# Changes to an antibody Fv at the surface of a CinA KH domain-containing protein

The binder, an antibody Fv, covered a largely helical surface, flanked by strands, on the CinA KH domain-containing protein of Anaerobutyricum hallii. All structures and outcomes here came from computation, and no affinity was measured.

Target: MLPGPPKEMKAVLAECCHLFINRLSNQVFVSINIKCKGPDELPLREIGEAPVADLLGDILDNENPTVATYAKEDGVLIRVTASGKTREDALTAMQPVVTKIAEILAGKIAWVKEEV

Starting Fv: VH: EVQLQQSGPELVQPGASVKISCKTSGYFVDLLIMHWVKQSHGKSLEWIGGIMPPSGDTSYKQSFKDKATLTVDKSSSTAYMELNSLTSEDSAVYYCATSSPKYWGQGTLVTVSA VL: DILLTQSPAILSVSPGERVSFSCRASQSVGNYLHWFQQRINGSPRLLIEYATTLASGIPSRFSGSGSGTDFTLTINSVESEDIADYYCQQFRGIRLTFGSGTKLEIK

Folding the sequences together gives this model.
């Protein structure tokens, strides 16, 4: 990737932050997508983005893993993204949050898939 | 409600292998870790390892890395632990447990005849 | 790994007494700690989840407190059915650890 930000700015970033970025470039990210049941499966009052966000609460403010919700016609999509030095570290960071999500959304989850 | 039903007791000879099953019902095998735990008679609980959905990645306690193999059959919602090269030190009750863990199986007694 | 140290190893009390079980972690586990009861020949039974939350179906005489490294399980009025081993367990990450347990005896 060599996008075209100001050339002088890229040079400064490369010098001042390059060593720091090289350390960060060893981070592994793991994302999973959790799809909630849609209106064909559950009442609208239980499955909208606002009700789901209310249930998740402070989980949505987490820094690692991050949790985001996306409104979809066939059910809310929740994406959980964790980082770590290794895949196991990322999965470890993810587990407390994923466990809470599973408990909060018991009965409301349609499927779970890893983002590759 | 999550329920974990383990296979029955095993009486085996030294050097053999055993495969313990843990069937789940109404459960998120694609989301929650399945842990396996050993408890020797009169002793505390010892974590063996866990299998992490949806990828199926495994993590083992070092002492069990060459002893145990964890798998999941998603179509039957059943987790498995295979123990190989059994010795009398492997005689114990083995539990499957999931979530944090919150839900535990009933345990499977493995007795290695010495 | 995170070491969990439980004390004492044995508690011997009379029915109706208040008892407390101690669990200390070698490093912070936040509130990612569970308490379990295990009766003779029984499976572990979750009593307290996330350090302080009473698990479903557990009598209100059980309570949990603490966070970080120091945790306490309390039974405010012990009953004979509480004879069991009690374990703390951390789940800050994938690799679980368990305390060595405290045996509760009723006089």
């Amino acid at each position: 990737m060599l996008p075209g930000p100001p050339k002088e700015m890229k040079a400064v970033l490369a010098e001042c932050c390059h060593l720091f970025i090289n350390r960060l470039s060893n981070q592994v990210f793991v994302s999973i997508n959790i799809k909630c049941k849609g209106p064909d499966e559950l009442p609208l009052r239980e499955i909208g983005e606002a009700p789901v966000a209310d249930l998740l609460g402070d989980i949505l403010d987490n820094e690692n893993p991050t949790v985001a919700t996306y409104a979809k016609e066939d059910g809310v999509l929740i994406r959980v993204t964790a980082s770590g030095k290794t895949r196991e570290d990322a999965l470890t960071a993810m587990q407390p949050v994923v466990t809470k999500i599973a408990e909060i959304l018991a009965g409301k989850i349609a499927w779970v898939k890893e983002e590759v | 409600e999550v329920q974990l039903q383990q296979s029955g007791p095993e009486l085996v000879q030294p050097g053999a292998s055993v495969k313990i099953s843990c069937k789940t019902s109404g459960y998120f095998v694609d989301l929650l870790i399945m842990h396996w735990v050993k408890q020797s008679h009169g002793k505390s609980l010892e974590w063996i390892g866990g299998i992490m959905p949806p990828s199926g990645d495994t993590s083992y306690k070092q002492s069990f890395k060459d002893k145990a193999t964890l798998t999941v059959d998603k179509s039957s919602s059943t987790a498995y632990m295979e123990l190989n090269s059994l010795t009398s030190e492997d005689s114990a009750v083995y539990y499957c447990a999931t979530s944090s863990p919150k839900y535990w199986g009933q345990g499977t007694l493995v007795t290695v005849s010495a | 790994d995170i070491l969990l140290t439980q004390s004492p190893a044995i508690l011997s009390v009379s029915p109706g007494e208040r008892v407390s079980f101690s669990c200390r972690a070698s490093q912070s586990v936040g509130n990612y700690l569970h308490w379990f009861q295990q009766r003779i020949n029984g499976s572990p039974r979750l009593l307290i989840e996330y350090a302080t939350t009473l698990a479903s179906g557990i009598p209100s005489r059980f309570s949990g407190s603490g966070s970080g490294t120091d945790f306490t399980l309390t039974i405010n009025s012990v009953e004979s059915e509480d004879i069991a081993d009690y374990y703390c367990q951390q789940f800050r990450g994938i690799r679980l650890t368990f305390g060595s347990g405290t045996k509760l005896e009723i006089k």

The prefixes H: and L: mark the binder's heavy and light chains, each numbered sequentially, and unprefixed residues belong to the target. The covered surface combined nonpolar residues, including I32, I34, L91, P96, V98, A102 and V112, with charged ones such as R87, E88 and E103. Each mutant was built on the running best, initially the starting Fv, and compared with it.

## H:F28I/H:D30F/H:D57W

In CDR-H1, H:F28 rested on I109 and H:D30 grazed V112, while H:D57 in CDR-H2 touched L91 and formed a salt bridge with R87. The three changes were expected to weaken the complex. H:F30 met V112 and H:W57 spread over R87, E88 and L91, but H:I28 had no stable partner. The added packing apparently did not repay the lost salt bridge and I109 contact.

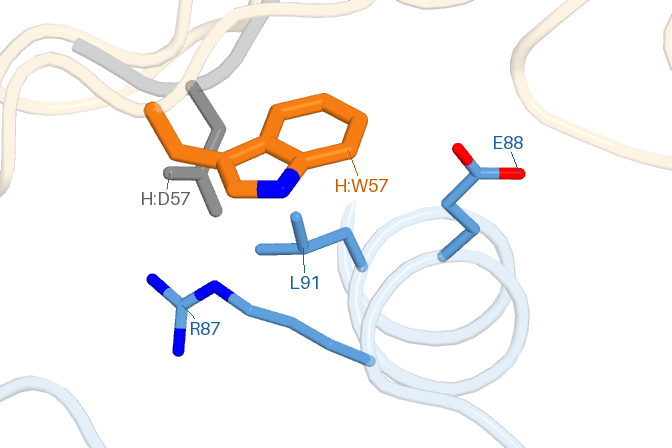
H:D57W beside R87, E88 and L91, with the old side chain gray, the new one orange and target residues blue. Throughout, dashed lines are the polar contacts of just the one model drawn; only those that persist from model to model count as bonds in the text.

## H:L32F/H:S59R/L:E49K

H:L32 lay against A102, H:S59 hydrogen-bonded to E88, and the framework residue L:E49 sat near the like-charged E103. This mutant probably bound far more loosely than the running best. It could not be placed reliably on the target. Both charge changes looked complementary, but the larger side chains may not have fitted.

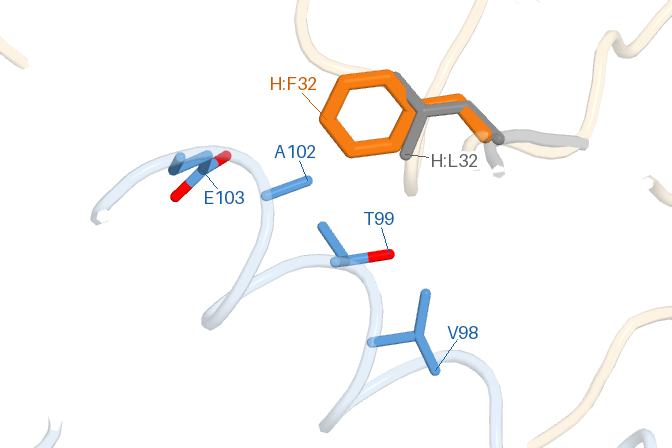
H:L32F with V98, T99, A102 and E103.

## H:S99Y/H:K102P/L:I94M

In CDR-H3, H:S99 hydrogen-bonded to E103 and H:K102 brushed it, while L:I94 in CDR-L3 contacted L91, T92 and Q95. Prediction placed the mutant below the running best. The binder shifted, L:M94 met E88, and neither new heavy-chain residue held the target. Losing polar partners for E103 may have contributed, as may lost packing on I32, A102 and I109.

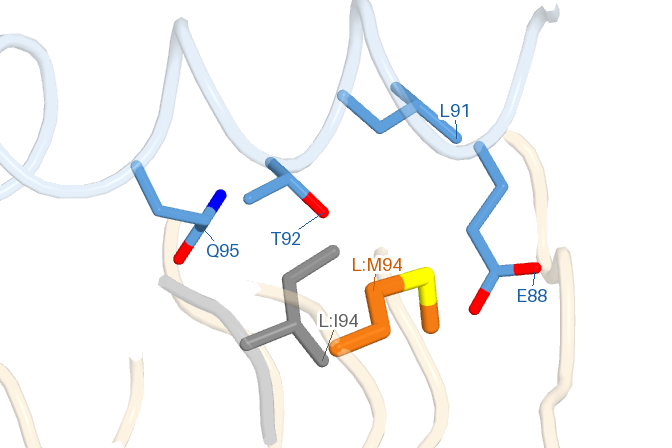
L:I94M with E88, L91, T92 and Q95.

## H:L31Y/H:I33E/L:R92P

H:L31 sat among I34, V98, A102 and V112, H:I33 leaned on Q95, and L:R92 skimmed T92 and P96. For these changes, the model expected binding to fall steeply. No dependable arrangement emerged. Tyrosine could have crowded the nonpolar patch, although a partly buried glutamate or a proline constraining CDR-L3 was also a possible cause.

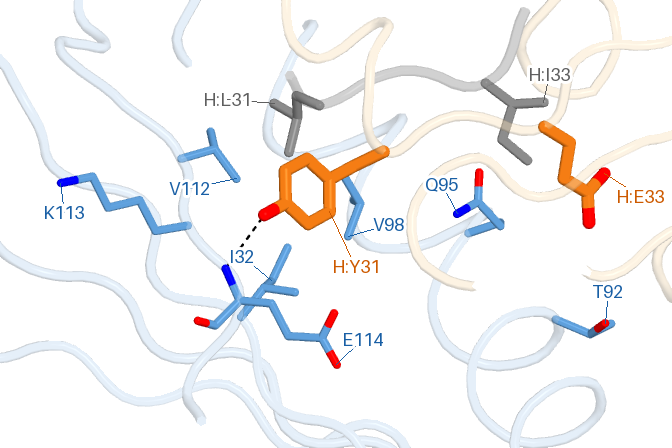
H:L31Y/H:I33E with I32, Q95, V98 and V112.

## H:L31I/H:S100A/L:R95S

Whereas H:L31 occupied the nonpolar patch, H:S100 only brushed T99 and E103, and L:R95 was marginally in contact with E88. After these changes, predicted affinity roughly held, and the running best was retained. In a shifted pose, H:I31 kept V98, A102 and V112 but missed I34, and the other new residues made no lasting contact. The patch seemed to tolerate another aliphatic side chain of the same size.

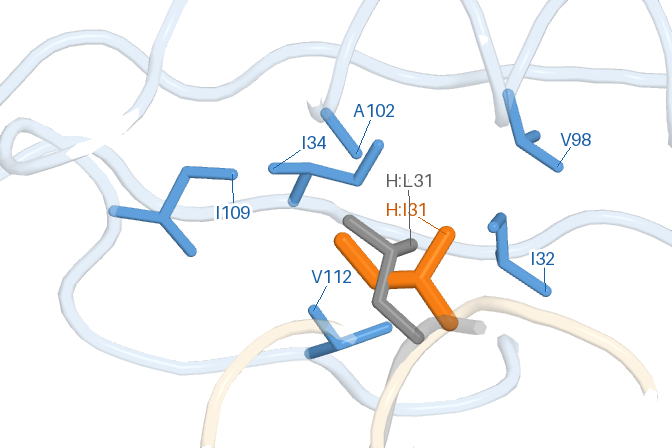
H:L31I with I34, V98, A102 and V112.

## L:Y50F

L:Y50 in CDR-L2 lay against K100. Removing its hydroxyl was expected to strengthen the complex greatly, and this mutant became the running best. The binder shifted, with L:F50 settling on P96. H:Y27 gained contacts with I109 and A110, while H:F28 left I109. A wholly nonpolar ring plausibly suited the proline surface, though the benefit may have come partly from the repositioning.

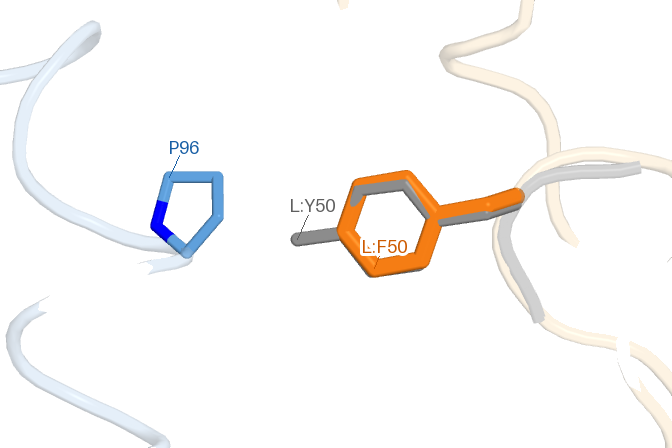
L:Y50F beside P96, with the old binder superimposed on the new pose.

## L:I94L

In the running best, L:I94 now lay against E88. The leucine mutant was probably indistinguishable in binding and was not kept. L:L94 made the same contact, suggesting that side-chain branching mattered little here.

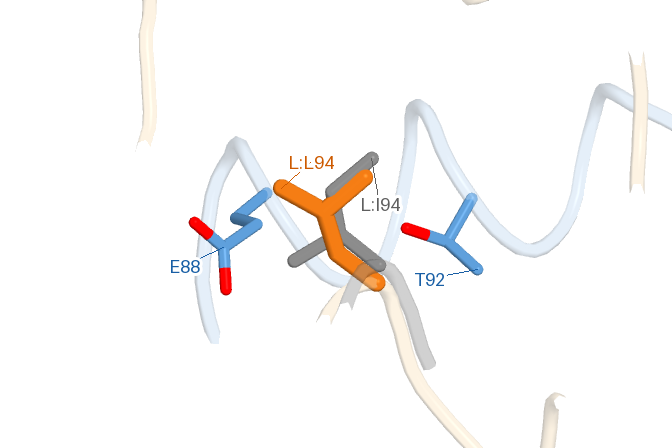
L:I94L with E88 and T92.

## H:D30S/H:M52F/L:Y32G

H:D30 touched V112, H:M52 in CDR-H2 contacted E88 and L91, and L:Y32 had no persistent partner. Prediction placed this mutant above the running best, which it replaced. H:S30 kept V112, L:G32 made no steady contact, and H:F52 engaged I32, L91 and M94. H:P54 gained a backbone hydrogen bond with E114, although backbone bonds to Q95 were lost. The ring plausibly filled a nonpolar site better than methionine, but its contribution was not isolated.

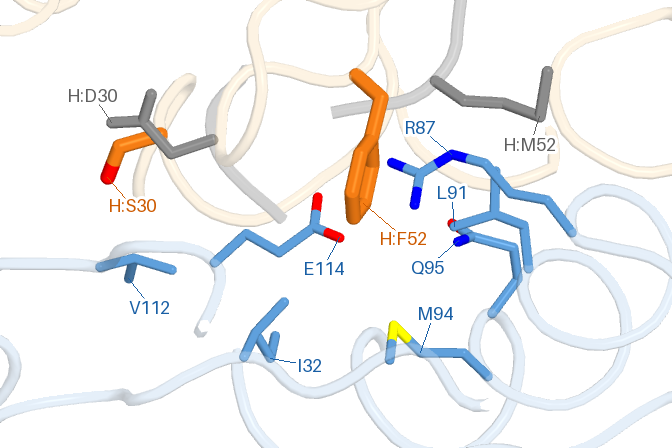
H:M52F/H:D30S with I32, L91, M94 and V112.

## H:S30W/H:F52N/L:F50V

H:S30 adjoined V112, H:F52 covered I32, L91 and M94, and L:F50 rested on P96. For this mutant, the model expected binding to drop sharply. It found no convincing pose. Removing both rings probably sacrificed nonpolar packing, and tryptophan may have crowded the strand.

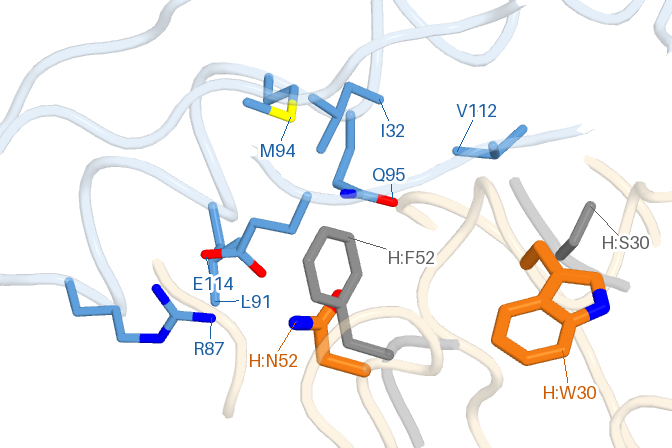
H:F52N/H:S30W with I32, L91, M94 and V112.

## H:F52L/H:K102S/L:F91L

H:F52 sat against I32, L91 and M94, H:K102 now formed a salt bridge with E103, and L:F91 in CDR-L3 contacted T92 and Q95. With these changes, computed affinity decreased greatly. The binder's position was left uncertain. Leucine may have been too small to replace either ring, but the simultaneous loss of charge prevented a firm attribution.

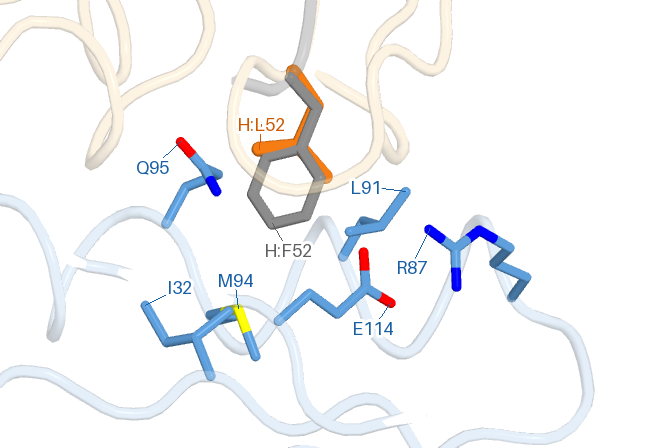
H:F52L with I32, L91 and M94.

## H:K102N

This change altered only H:K102, the salt-bridge partner of E103. It was expected to weaken the complex. H:N102 made no sustained contact, and L:F91 lost Q95. Asparagine presumably lacked the reach and charge to engage E103, consistent with the earlier mutants carrying proline or serine here.

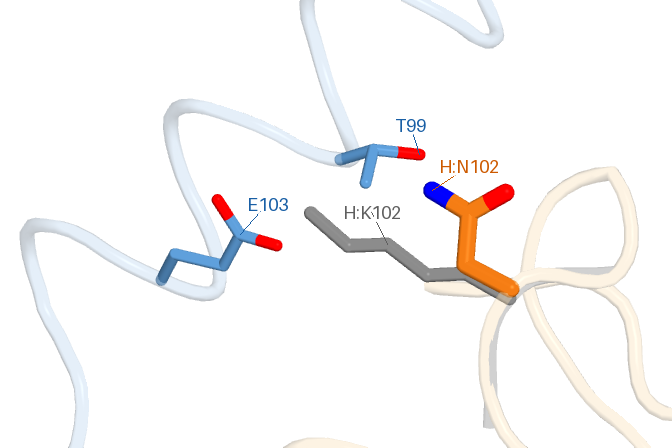
H:K102N with T99 and E103.

## L:R92T

L:R92 in CDR-L3 lay along E88 and formed a salt bridge with it. The threonine mutant was probably a looser binder than the running best. L:T92 scarcely reached E88, suggesting that a short, neutral side chain could supply neither the packing nor the attraction.

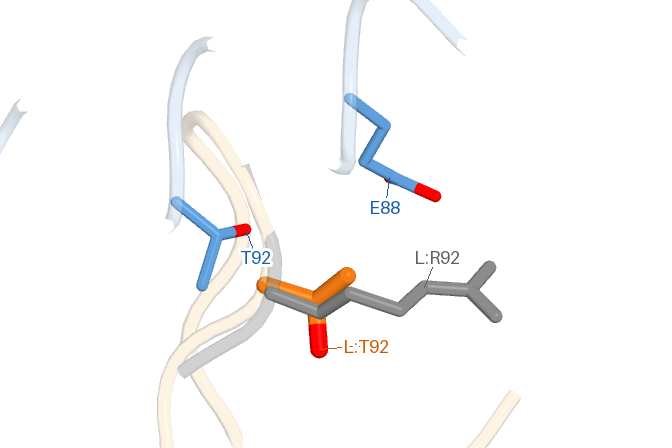
L:R92T with E88 and T92.

## H:S55V

H:S55 in CDR-H2 hydrogen-bonded to R87 and touched E114. Prediction placed the valine mutant about level with the running best, which was retained. H:V55 kept E114 but lost the hydrogen bond, and a few contacts elsewhere lapsed. The bond to R87 therefore appeared dispensable, perhaps because H:D57 also paired with that residue.

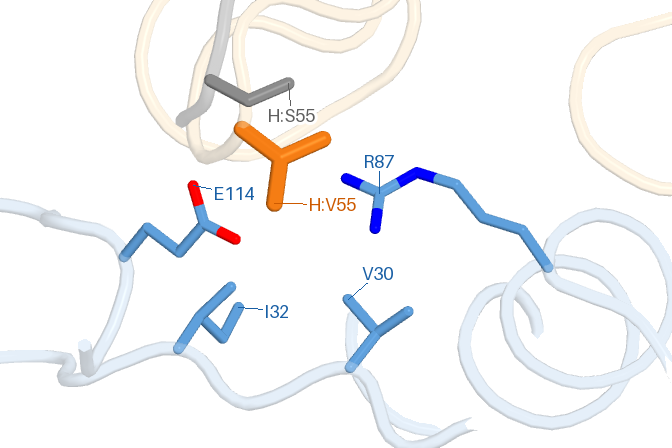
H:S55V with V30, I32, R87 and E114.

## H:Y27G/H:P54E/L:F91I

H:Y27 no longer held the target steadily, H:P54 lay across I32, V112, K113 and E114, and L:F91 touched T92 and Q95. For these changes, the model expected binding to fall markedly. H:E54 kept K113 and E114 but lost I32 and V112, H:G27 remained without a partner, and L:I91 only grazed T92. H:F52 also lost M94. Poorer packing on both strand and helix was a likely cause.

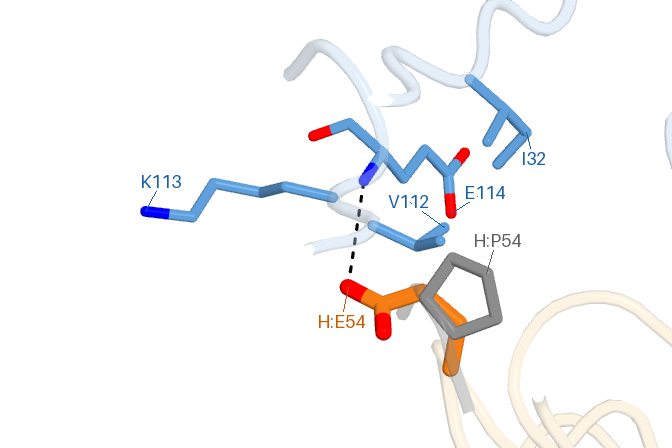
H:P54E with I32, V112, K113 and E114.

## L:R92K

L:R92 provided both packing and a salt bridge at E88. With lysine in its place, predicted affinity held approximately, and arginine was retained. L:K92 lay against E88 without the bridge, while H:F28 gained A110, W111 and V112. Given the threonine result, a long basic side chain may have mattered more than the bridge itself, although the distant gains could have compensated.

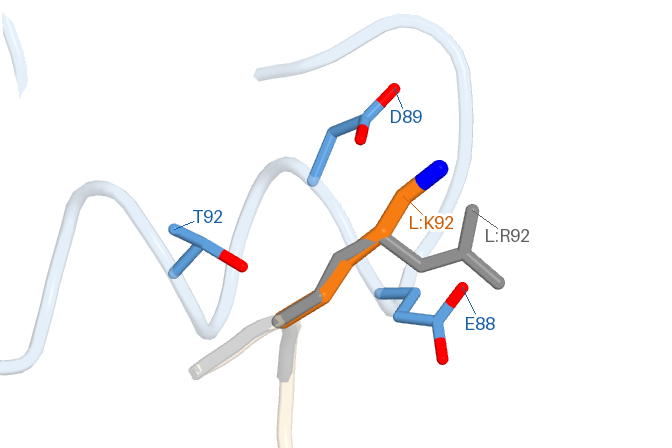
L:R92K with E88, D89 and T92.

## H:F28L/H:S30T/L:F91M

H:F28 lacked a stable partner, H:S30 touched V112, and L:F91 rested on T92 and Q95. These changes were expected to weaken the complex substantially. The binder adopted a different pose, with H:L28 on L91, H:T30 brushing Q95 and L:M91 on W111. Like the mutants carrying leucine or isoleucine at L:91, this hinted that the ring helped seat the binder, though none isolated that position.

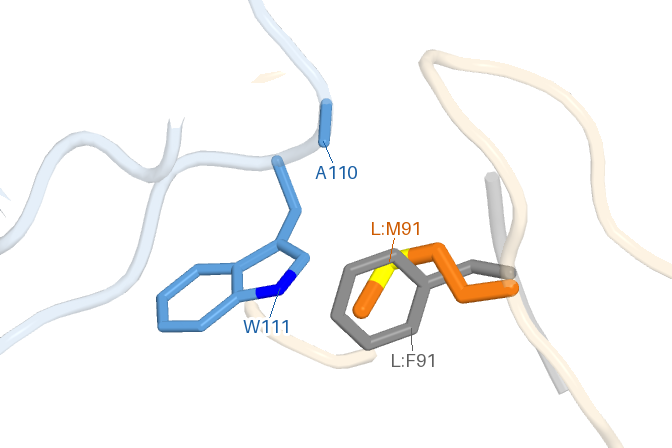
L:F91M with A110 and W111, with the old binder superimposed on the new pose.

## H:L31R/H:D57N/L:F50I

H:L31 occupied the patch formed by I34, V98, A102 and V112, H:D57 paired with R87, and L:F50 covered P96. The mutant probably bound much more loosely than the running best. No trustworthy complex was obtained. Putting a charge in the nonpolar patch, neutralizing the partner of R87 and removing the ring from P96 could each have contributed.

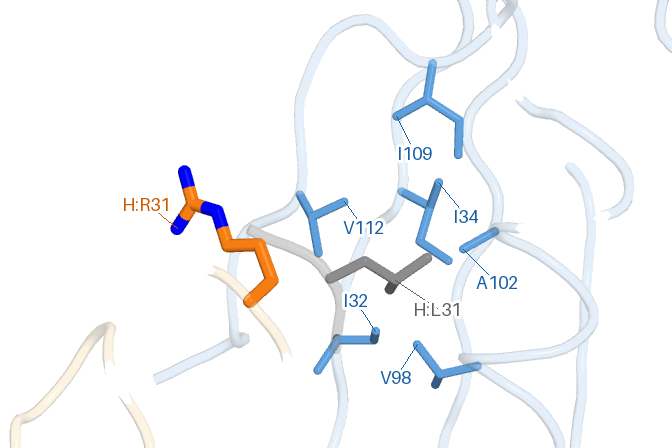
H:L31R with I34, V98, A102 and V112.

## H:Y27L/H:D57S/L:G93R

H:Y27 had no lasting contact, H:D57 formed its salt bridge with R87, and the L:G93 backbone hydrogen-bonded to T92. Prediction placed this mutant below the running best. H:L27 reached A102 and E103, H:S57 hydrogen-bonded to R87, and L:R93 formed a salt bridge with D89. These gains apparently did not offset the lost R87 salt bridge and the weakened hold of H:P54 on I32 and E114.

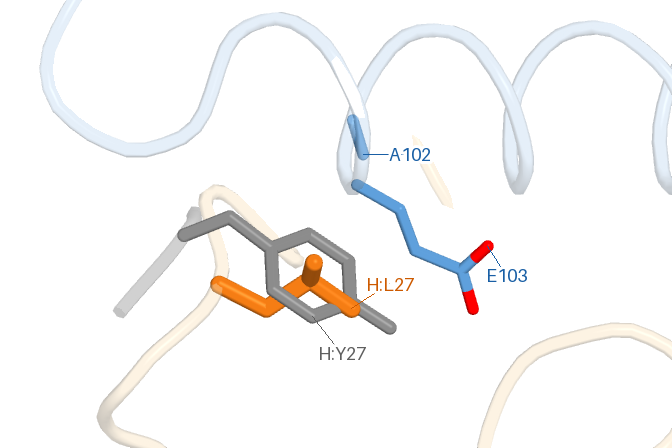
H:Y27L with A102 and E103.

## The overall best design

The best design carried H:D30S/H:M52F/L:Y32G/L:Y50F. It was predicted to bind far better than the starting Fv, with a confidently modelled interface.

Final Fv: VH: EVQLQQSGPELVQPGASVKISCKTSGYFVSLLIMHWVKQSHGKSLEWIGGIFPPSGDTSYKQSFKDKATLTVDKSSSTAYMELNSLTSEDSAVYYCATSSPKYWGQGTLVTVSA VL: DILLTQSPAILSVSPGERVSFSCRASQSVGNGLHWFQQRINGSPRLLIEFATTLASGIPSRFSGSGSGTDFTLTINSVESEDIADYYCQQFRGIRLTFGSGTKLEIK

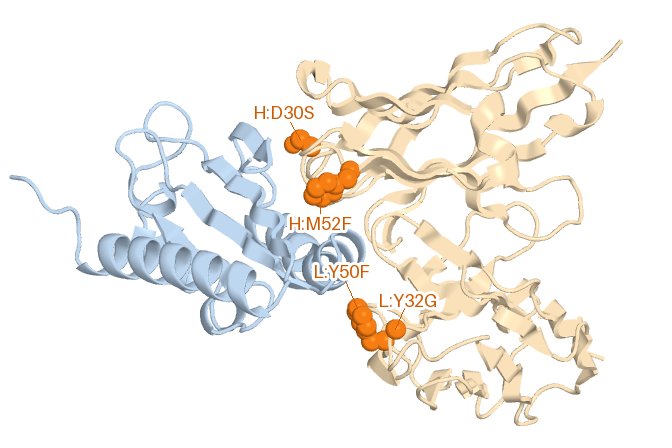
The whole final complex, with the target pale blue, the binder pale orange and side chains differing from the start as orange spheres.

## What the predictions favored on this target

The predictions favored a nonpolar center: leucine or isoleucine at H:31 against V98, A102 and V112, phenylalanine at H:52 against I32, L91 and M94, proline at H:54 along the strand, and phenylalanines at L:50 on P96 and L:91 on T92 and Q95. Of these, only the preference for phenylalanine over tyrosine at L:50 rested on a single change.

At the edges, they favored complementary charges. Single changes supported lysine at H:102 for E103 and arginine or lysine at L:92 for E88, while aspartate at H:57 for R87 had support only from combined changes. H:55 accepted valine and L:94 accepted leucine.

The changes to avoid were short, neutral replacements for those charged residues and, less certainly, bulk or charge at H:31, charge at H:54 and loss of the rings at H:52, L:50 or L:91. New contacts elsewhere did not rescue predicted binding when these positions were disturbed.